How can a small helical protein grip a surface that is both oily and negatively charged? That was the problem posed by a DUF2293 domain-containing protein from Hyphomicrobiales, at a site where aromatic rings lay among aspartates and glutamates. Rings tend to favor burial, whereas carboxylates are costly to take out of water.

Target sequence: MAAVLRVLAPRLPDYEAGVVVDRAMDSRGLHRAHPGEAAWLALVAYVRHVLTDYDELLADGYDPESARFFVLDSMNEALAAWGVRRKVVEDGTSTP

Starting minibinder sequence: MSSSEKALLEIYKLVQNADNMTEEELEALMAEIFRQAKKADKETRKIYFELYYIAFKALRKKQ

Backbone model:
Amino acid sequence: MAAVLRVLAPRLPDYEAGVVVDRAMDSRGLHRAHPGEAAWLALVAYVRHVLTDYDELLADGYDPESARFFVLDSMNEALAAWGVRRKVVEDGTSTP
Amino acid sequence: MSSSEKALLEIYKLVQNADNMTEEELEALMAEIFRQAKKADKETRKIYFELYYIAFKALRKKQ
Repeated sequence: MAAVLRVLAPRLPDYEAGVVVDRAMDSRGLHRAHPGEAAWLALVAYVRHVLTDYDELLADGYDPESARFFVLDSMNEALAAWGVRRKVVEDGTSTP
Repeated sequence: MSSSEKALLEIYKLVQNADNMTEEELEALMAEIFRQAKKADKETRKIYFELYYIAFKALRKKQ
């Protein structure tokens, strides 16, 4: 995972890359994804849960669709700063 | 003033009166804010996010 993550996010600091990997290793559910997609999902989860107010919005009672939408800009700003070419887009389907 | 600027001003005025709105009115206001935020540029979405939060807090007071 770490090597693929470095290719995906060239400017992600090594410290944060370690946190992303550690969080992914403590998570189940990534075992079904290809290595590149697993790295993407791990990075997205890190950004959403650690670097945005997403969890606080849910705890306040926000609808999950609204919470996901209102944090998208913050997520994509962080990803872009790390050189990630892929963006998180609004997802109207259920995602955990 | 552009139509997007007019919409933002109208929503801003409504949100300033949120404590006097009914639960149904607040839900409609939040839905309108969300609809407008989806169409807005990045900086305007930040403002809609703040307005949505204020309306939401007012709604929770009425439980």

Every structure and binding outcome here came from computation, and nothing was measured.

In the starting model, helices 2 and 3 of the 63-residue binder lay across the target's Tyr62, Phe69 and Phe70. Each variant was made from the running best, initially this starting design, and compared with it.

## Variant 1: K38V

The binder's Lys38, on helix 2, formed salt bridges with the target's Glu65 and Glu90 and rested against Phe69. In the prediction, K38V looked like a far worse binder than the running best. It had no reliable pose, but a short, uncharged valine could not have replaced those bridges.

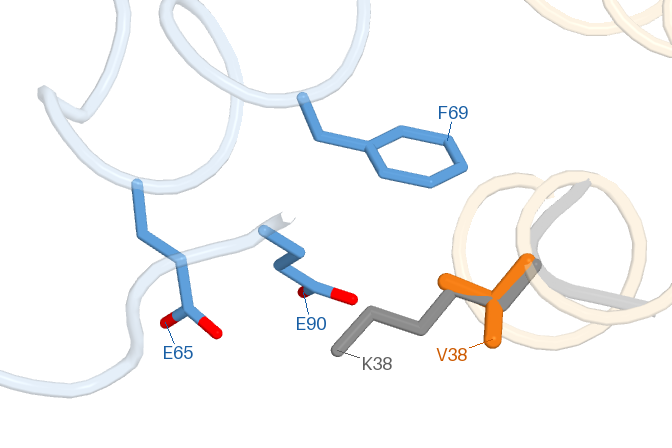
K38V laid onto the earlier pose near target Glu65, Phe69 and Glu90, with the old side chain gray, the new one orange and target residues blue. Only one of the repeated predictions is pictured each time, with dashes for its possible hydrogen bonds; the description keeps to bonds found in a majority of the models.

## Variant 2: K38R

Arginine replaced the same lysine, the partner of both target glutamates. Our model estimated that K38R diminished binding. The complex was uncertain, yet since the charge was retained, lysine's shape or flexibility may also have mattered.

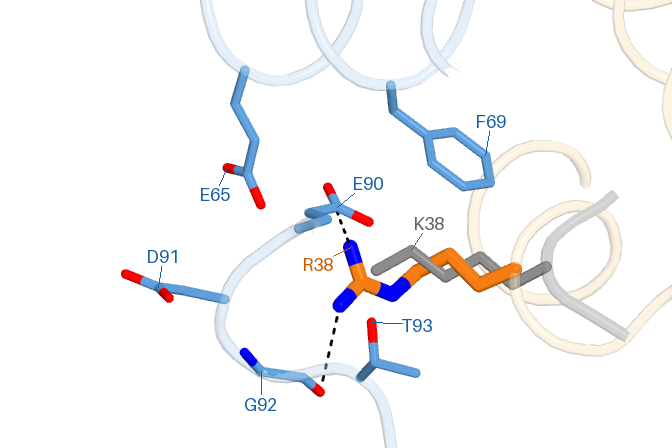
K38R near target Glu65, Phe69 and Glu90.

## Variant 3: F49Y

This swap added a hydroxyl to the binder's Phe49, on helix 3, which nestled against the target's Leu57, Tyr62 and Phe70. F49Y was predicted to make a far looser binder. No dependable pose emerged; perhaps the rigid ring held its hydroxyl where it lacked room or a partner.

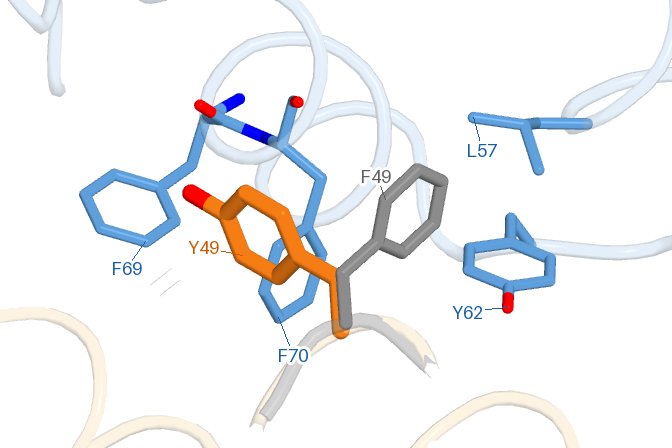
F49Y laid onto the earlier pose among target Leu57, Tyr62, Phe69 and Phe70.

## Variant 4: K42A

The binder's Lys42, on helix 3, lay against the target's Asp73 and formed a salt bridge with Glu77. K42A was classed as lowering predicted affinity. Its placement was unresolved, though losing a positive charge beside two acids was a plausible cause.

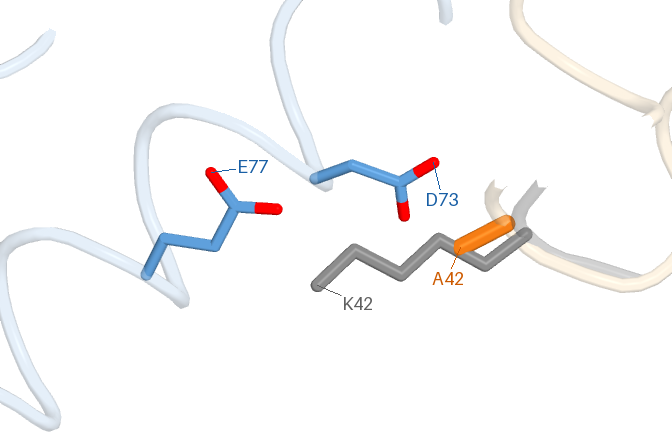
K42A beside target Asp73 and Glu77.

## Variant 5: Y48K and R60S

On binder helix 3, Tyr48 grazed the target's Phe70, and Arg60 brushed the target's Asp60 and Gly61. Under Y48K and R60S, computed affinity moved sharply downward. The variant could not be placed with confidence, and such faint original contacts neither explained the drop nor singled out a swap.

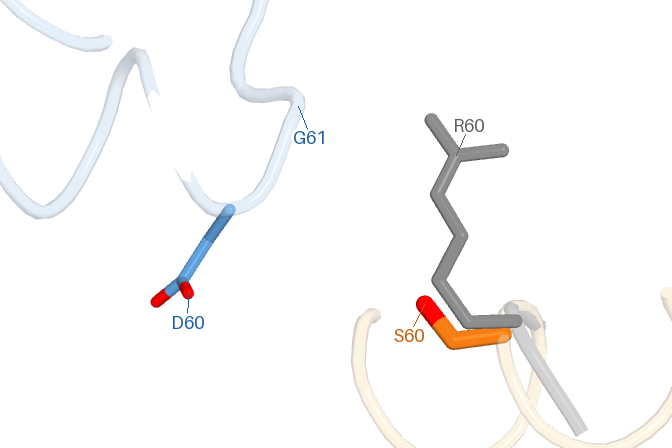
R60S laid onto the earlier pose beside target Asp60 and Gly61.

## Variant 6: F49K

Lysine replaced the binder ring that sat against the target's Leu57, Tyr62 and Phe70. With F49K applied, predicted binding was enhanced, and this became the running best. Lys49 still touched Phe70 and reached the target's Asp53 to form a salt bridge. Its hydrocarbon stem probably stood in for part of the ring, while its tip supplied a charge that phenylalanine and tyrosine lacked.

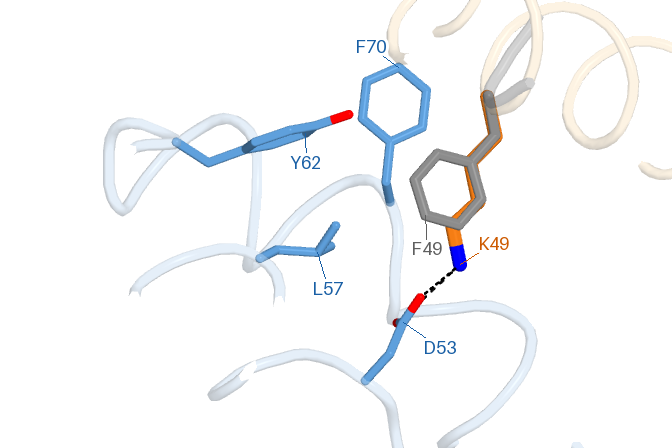
F49K among target Asp53, Leu57, Tyr62 and Phe70.

## Variant 7: Y53K

The binder's Tyr53, on helix 3, leaned on Tyr62 in a target loop. As modelled, Y53K looked like neither a better nor a worse binder than the running best, and it was set aside. Lysine also lay against Tyr62, suggesting that this contact did not require a ring.

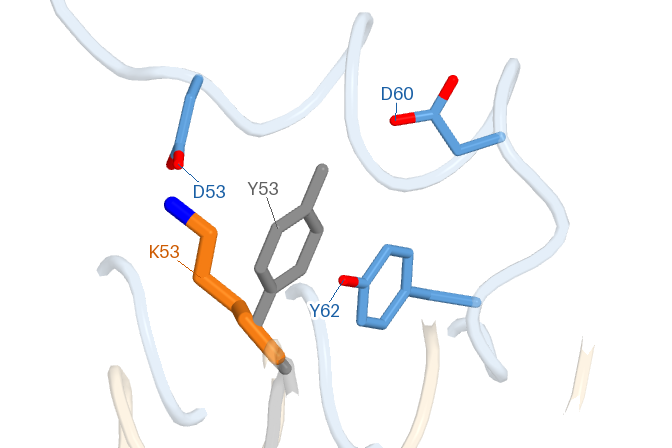
Y53K near target Asp53, Asp60 and Tyr62.

## Variant 8: F56W

The binder's Phe56, further along helix 3, covered the target loop at Asp60, Gly61 and Tyr62. Our model estimated that F56W greatly diminished binding. There was no trustworthy pose to inspect, but tryptophan may have been too bulky to sit against the loop.

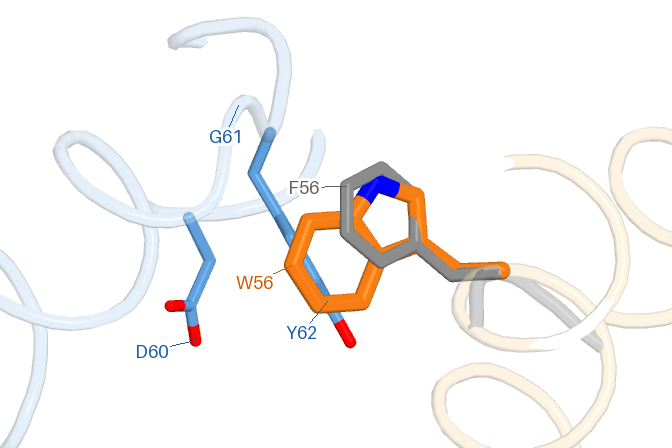
F56W laid onto the earlier pose against target Asp60, Gly61 and Tyr62.

## Variant 9: K42R

The binder's Lys42 touched the target's Asp73 and paired with Glu77. K42R was expected to make a tighter binder and was carried forward alongside F49K. Arginine kept the same partners, so the contacts did not explain the gain, although its broad charged group can pair well with carboxylates.

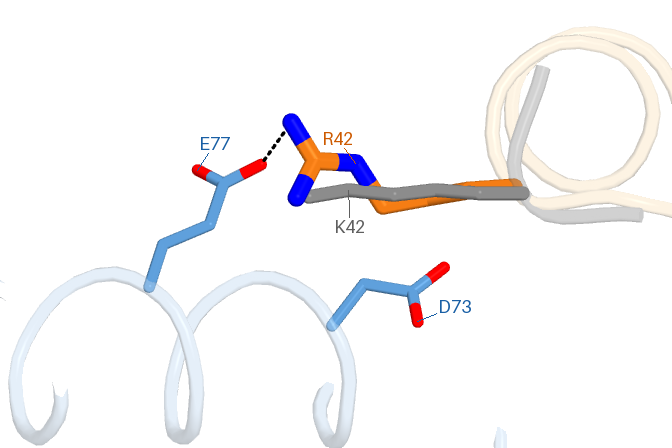
K42R beside target Asp73 and Glu77.

## Variant 10: A37H and K38L

On binder helix 2, Ala37 sat against the target's Phe69 and Phe70, while Lys38 touched Phe69 and at this stage bridged to Glu90. The A37H and K38L variant was predicted to be strongly affinity-lowering, and it had no convincing pose. Histidine may have crowded the rings, and leucine removed a charge, but the effects could not be separated.

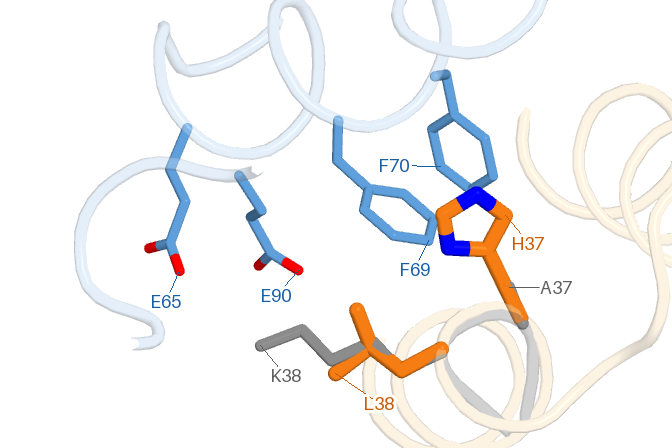
A37H and K38L laid onto the earlier pose near target Glu65, Phe69, Phe70 and Glu90.

## Variant 11: F34I and Y53R

The binder's Phe34, on helix 2, spanned the target's Glu65, Ser66, Phe69 and Phe70, while binder Tyr53 met target Tyr62. Under F34I and Y53R, modelled affinity fell steeply.

Ile34 reached only the two phenylalanines, and Arg53 merely skimmed the target's Leu57 and Tyr62. The binder's Ala37, Arg45 and Tyr52 also lost packing against target Phe70, Phe69 and Ser66, respectively. The interface seemed to have loosened broadly, with neither swap isolated as the cause.

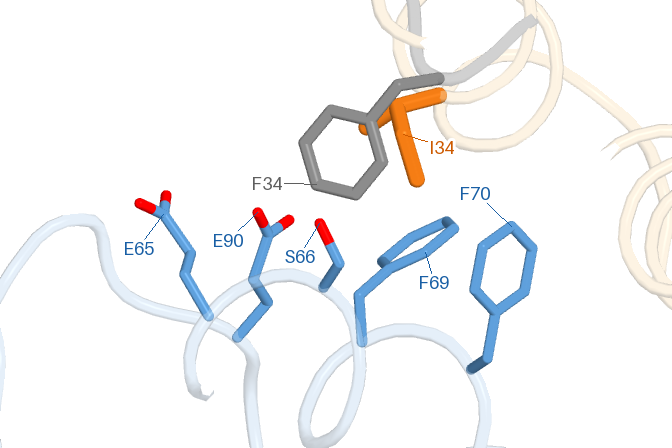
F34I near target Glu65, Ser66, Phe69 and Phe70.

## Variant 12: Y53K and F56I

The binder's Tyr53 and Phe56 both met the target's Tyr62, with Phe56 also covering Asp60 and Gly61 of that loop. With Y53K and F56I applied, binding was predicted to be enhanced, and both swaps joined the running best.

Lys53 lay against Tyr62, hydrogen-bonded to it through the backbone and formed a salt bridge with Asp60, while Ile56 covered Gly61 and Tyr62. Binder Lys49 gained contact with target Leu57 and a backbone hydrogen bond to Tyr62, and binder Tyr52 moved its hydrogen bond from target Ser66 to Asp63. On helix 2, Phe34 lost target Phe70 and Lys38 lost its bridge to Glu90.

Y53K alone had been neutral in an earlier design, so the smaller isoleucine may have opened the way to Asp60. F56I was never tried alone, however, leaving that cooperation unproven.

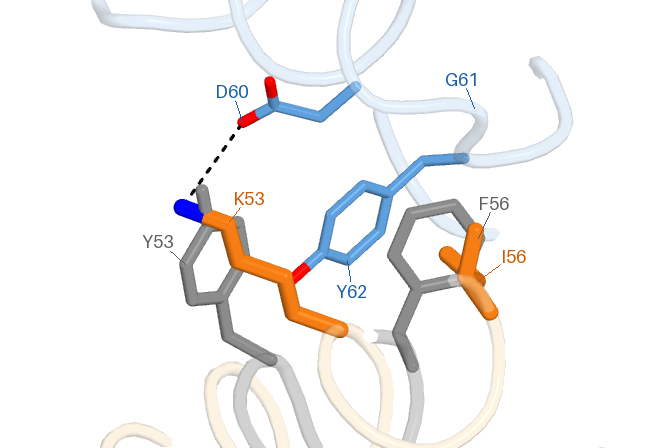
Y53K and F56I against target Asp60, Gly61 and Tyr62.

## Variant 13: K38Y

The binder's Lys38 now bridged to the target's Glu65 and rested on Phe69. K38Y looked like a worse binder than the running best in the prediction. Tyrosine kept the Phe69 contact, and binder Tyr52 regained its hydrogen bond to target Ser66, but this apparently did not make up for the lost salt bridge.

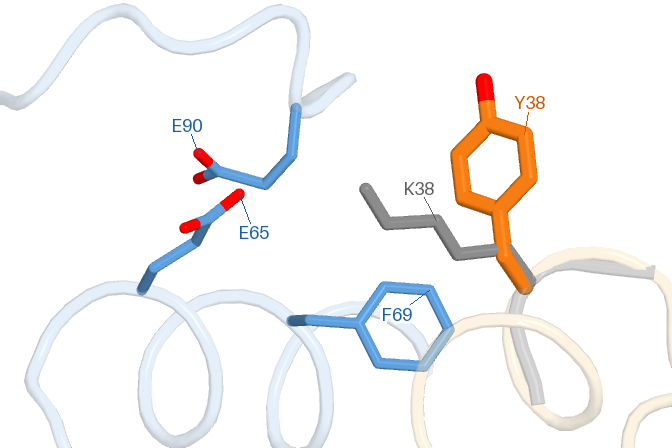
K38Y near target Glu65, Phe69 and Glu90.

## Variant 14: F34H and I56L

The binder's Phe34 touched the target's Glu65, Ser66 and Phe69, while binder Ile56 covered target Gly61 and Tyr62. Our model estimated that F34H with I56L greatly diminished binding.

His34 lost Ser66 and hydrogen-bonded to target Glu90, and Leu56 kept isoleucine's partners. Binder Arg60 lost a hydrogen bond to the backbone of target Ala59. A more polar ring at 34 or altered branching at 56 could each have contributed.

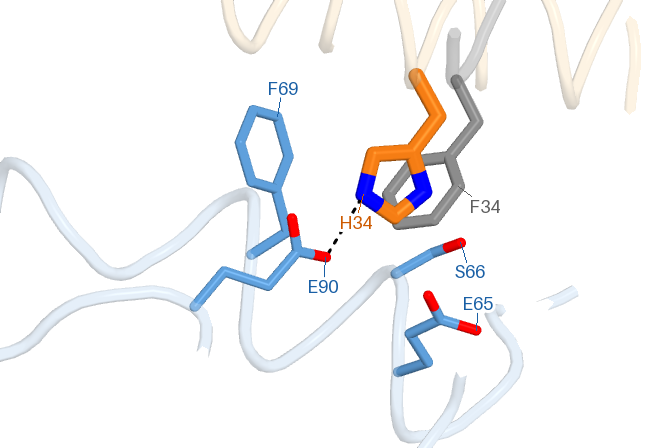
F34H near target Glu65, Ser66, Phe69 and Glu90.

## Variant 15: R42K

This swap restored lysine where the binder's Arg42 touched the target's Asp73 and bridged to Glu77. R42K was predicted to make the binder neither tighter nor looser, so arginine stayed. Lysine kept both contacts, and binder Lys38 regained its bridge to target Glu90. Arginine's earlier advantage may therefore have depended on the surrounding design.

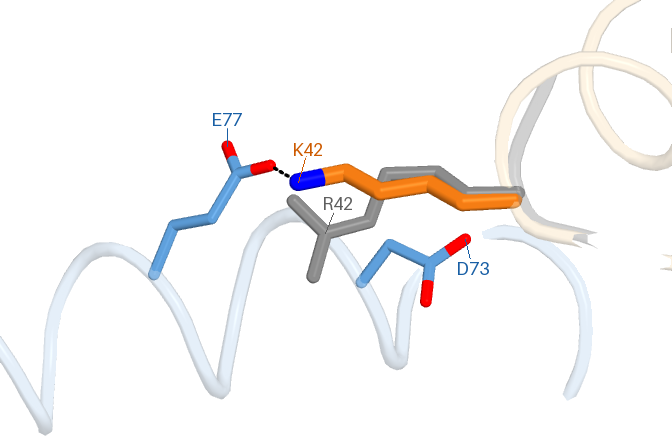
R42K beside target Asp73 and Glu77.

## Variant 16: R45Y

The binder's Arg45, on helix 3, lay on the target's Phe69 and formed a salt bridge with Asp73. R45Y was classed as sharply lowering computed affinity.

Tyrosine touched target Phe69, Phe70 and Asp73 and hydrogen-bonded to the backbone of both phenylalanines. Binder Arg42 took up a bridge to Asp73, while binder Arg60 lost its bond to target Ala59. The added contacts apparently could not replace a well-placed charge at 45.

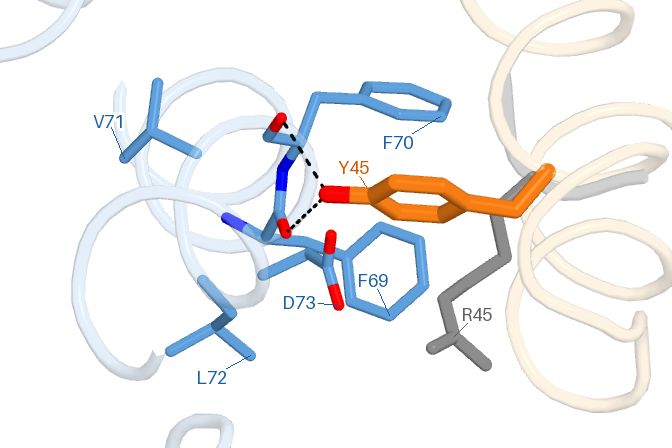
R45Y near target Phe69, Phe70 and Asp73.

## Variant 17: R45H

Histidine replaced the same arginine beside the target's Phe69 and Asp73. Under R45H, predicted affinity moved far downward. His45 touched target Phe69 and Phe70 but made no salt bridge, and binder Arg60 again lost its bond to target Ala59. Both rings tried here thus pointed to a need for arginine's reach and charge.

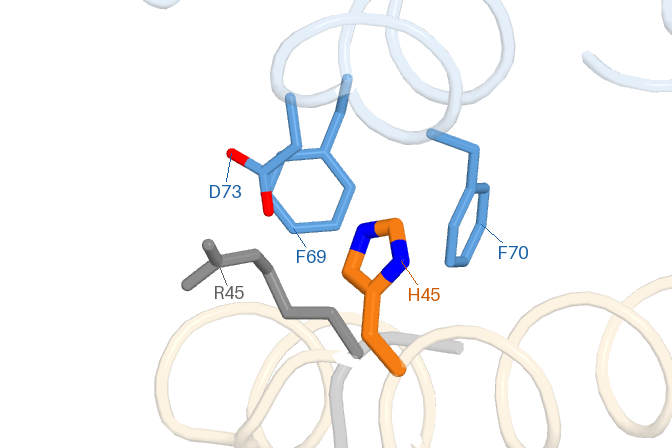
R45H near target Phe69, Phe70 and Asp73.

## What the predictions favored

The overall best was variant 12, carrying K42R, F49K, Y53K and F56I. It was predicted to bind far better than the starting design, with a confidently modelled interface.

Final sequence: MSSSEKALLEIYKLVQNADNMTEEELEALMAEIFRQAKKADRETRKIYKELYKIAIKALRKKQ

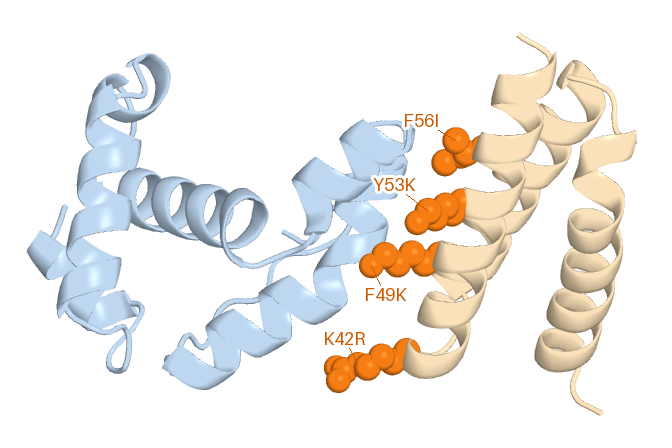
The final complex, with the target pale blue, the binder pale orange and side chains that differ from the start as orange spheres.

The predictions favored long, positive side chains that could lay their stems on the target's rings and offer their tips to its acids. Binder Lys38 did this with Phe69 and Glu65, Arg45 with Phe69 and Asp73, Lys49 with Phe70 and Asp53, and Lys53, accompanied by Ile56, with Tyr62 and Asp60. Binder position 42 favored a positive partner for target Glu77, and either arginine or lysine served in the final design.

The binder's Phe34, Ala37, Tyr52 and Ile56 supplied packing over the aromatic patch, and Arg60 held the target's backbone, though their individual contributions were not isolated. The predictions argued against uncharged residues at 38, 42 or 45, arginine at 38, tyrosine at 49 and tryptophan at 56. They also disfavored every paired swap that disturbed Phe34, Ala37, or Tyr48 and Arg60. Above all, they favored keeping each charge within reach of an acid, even where a ring offered more contact.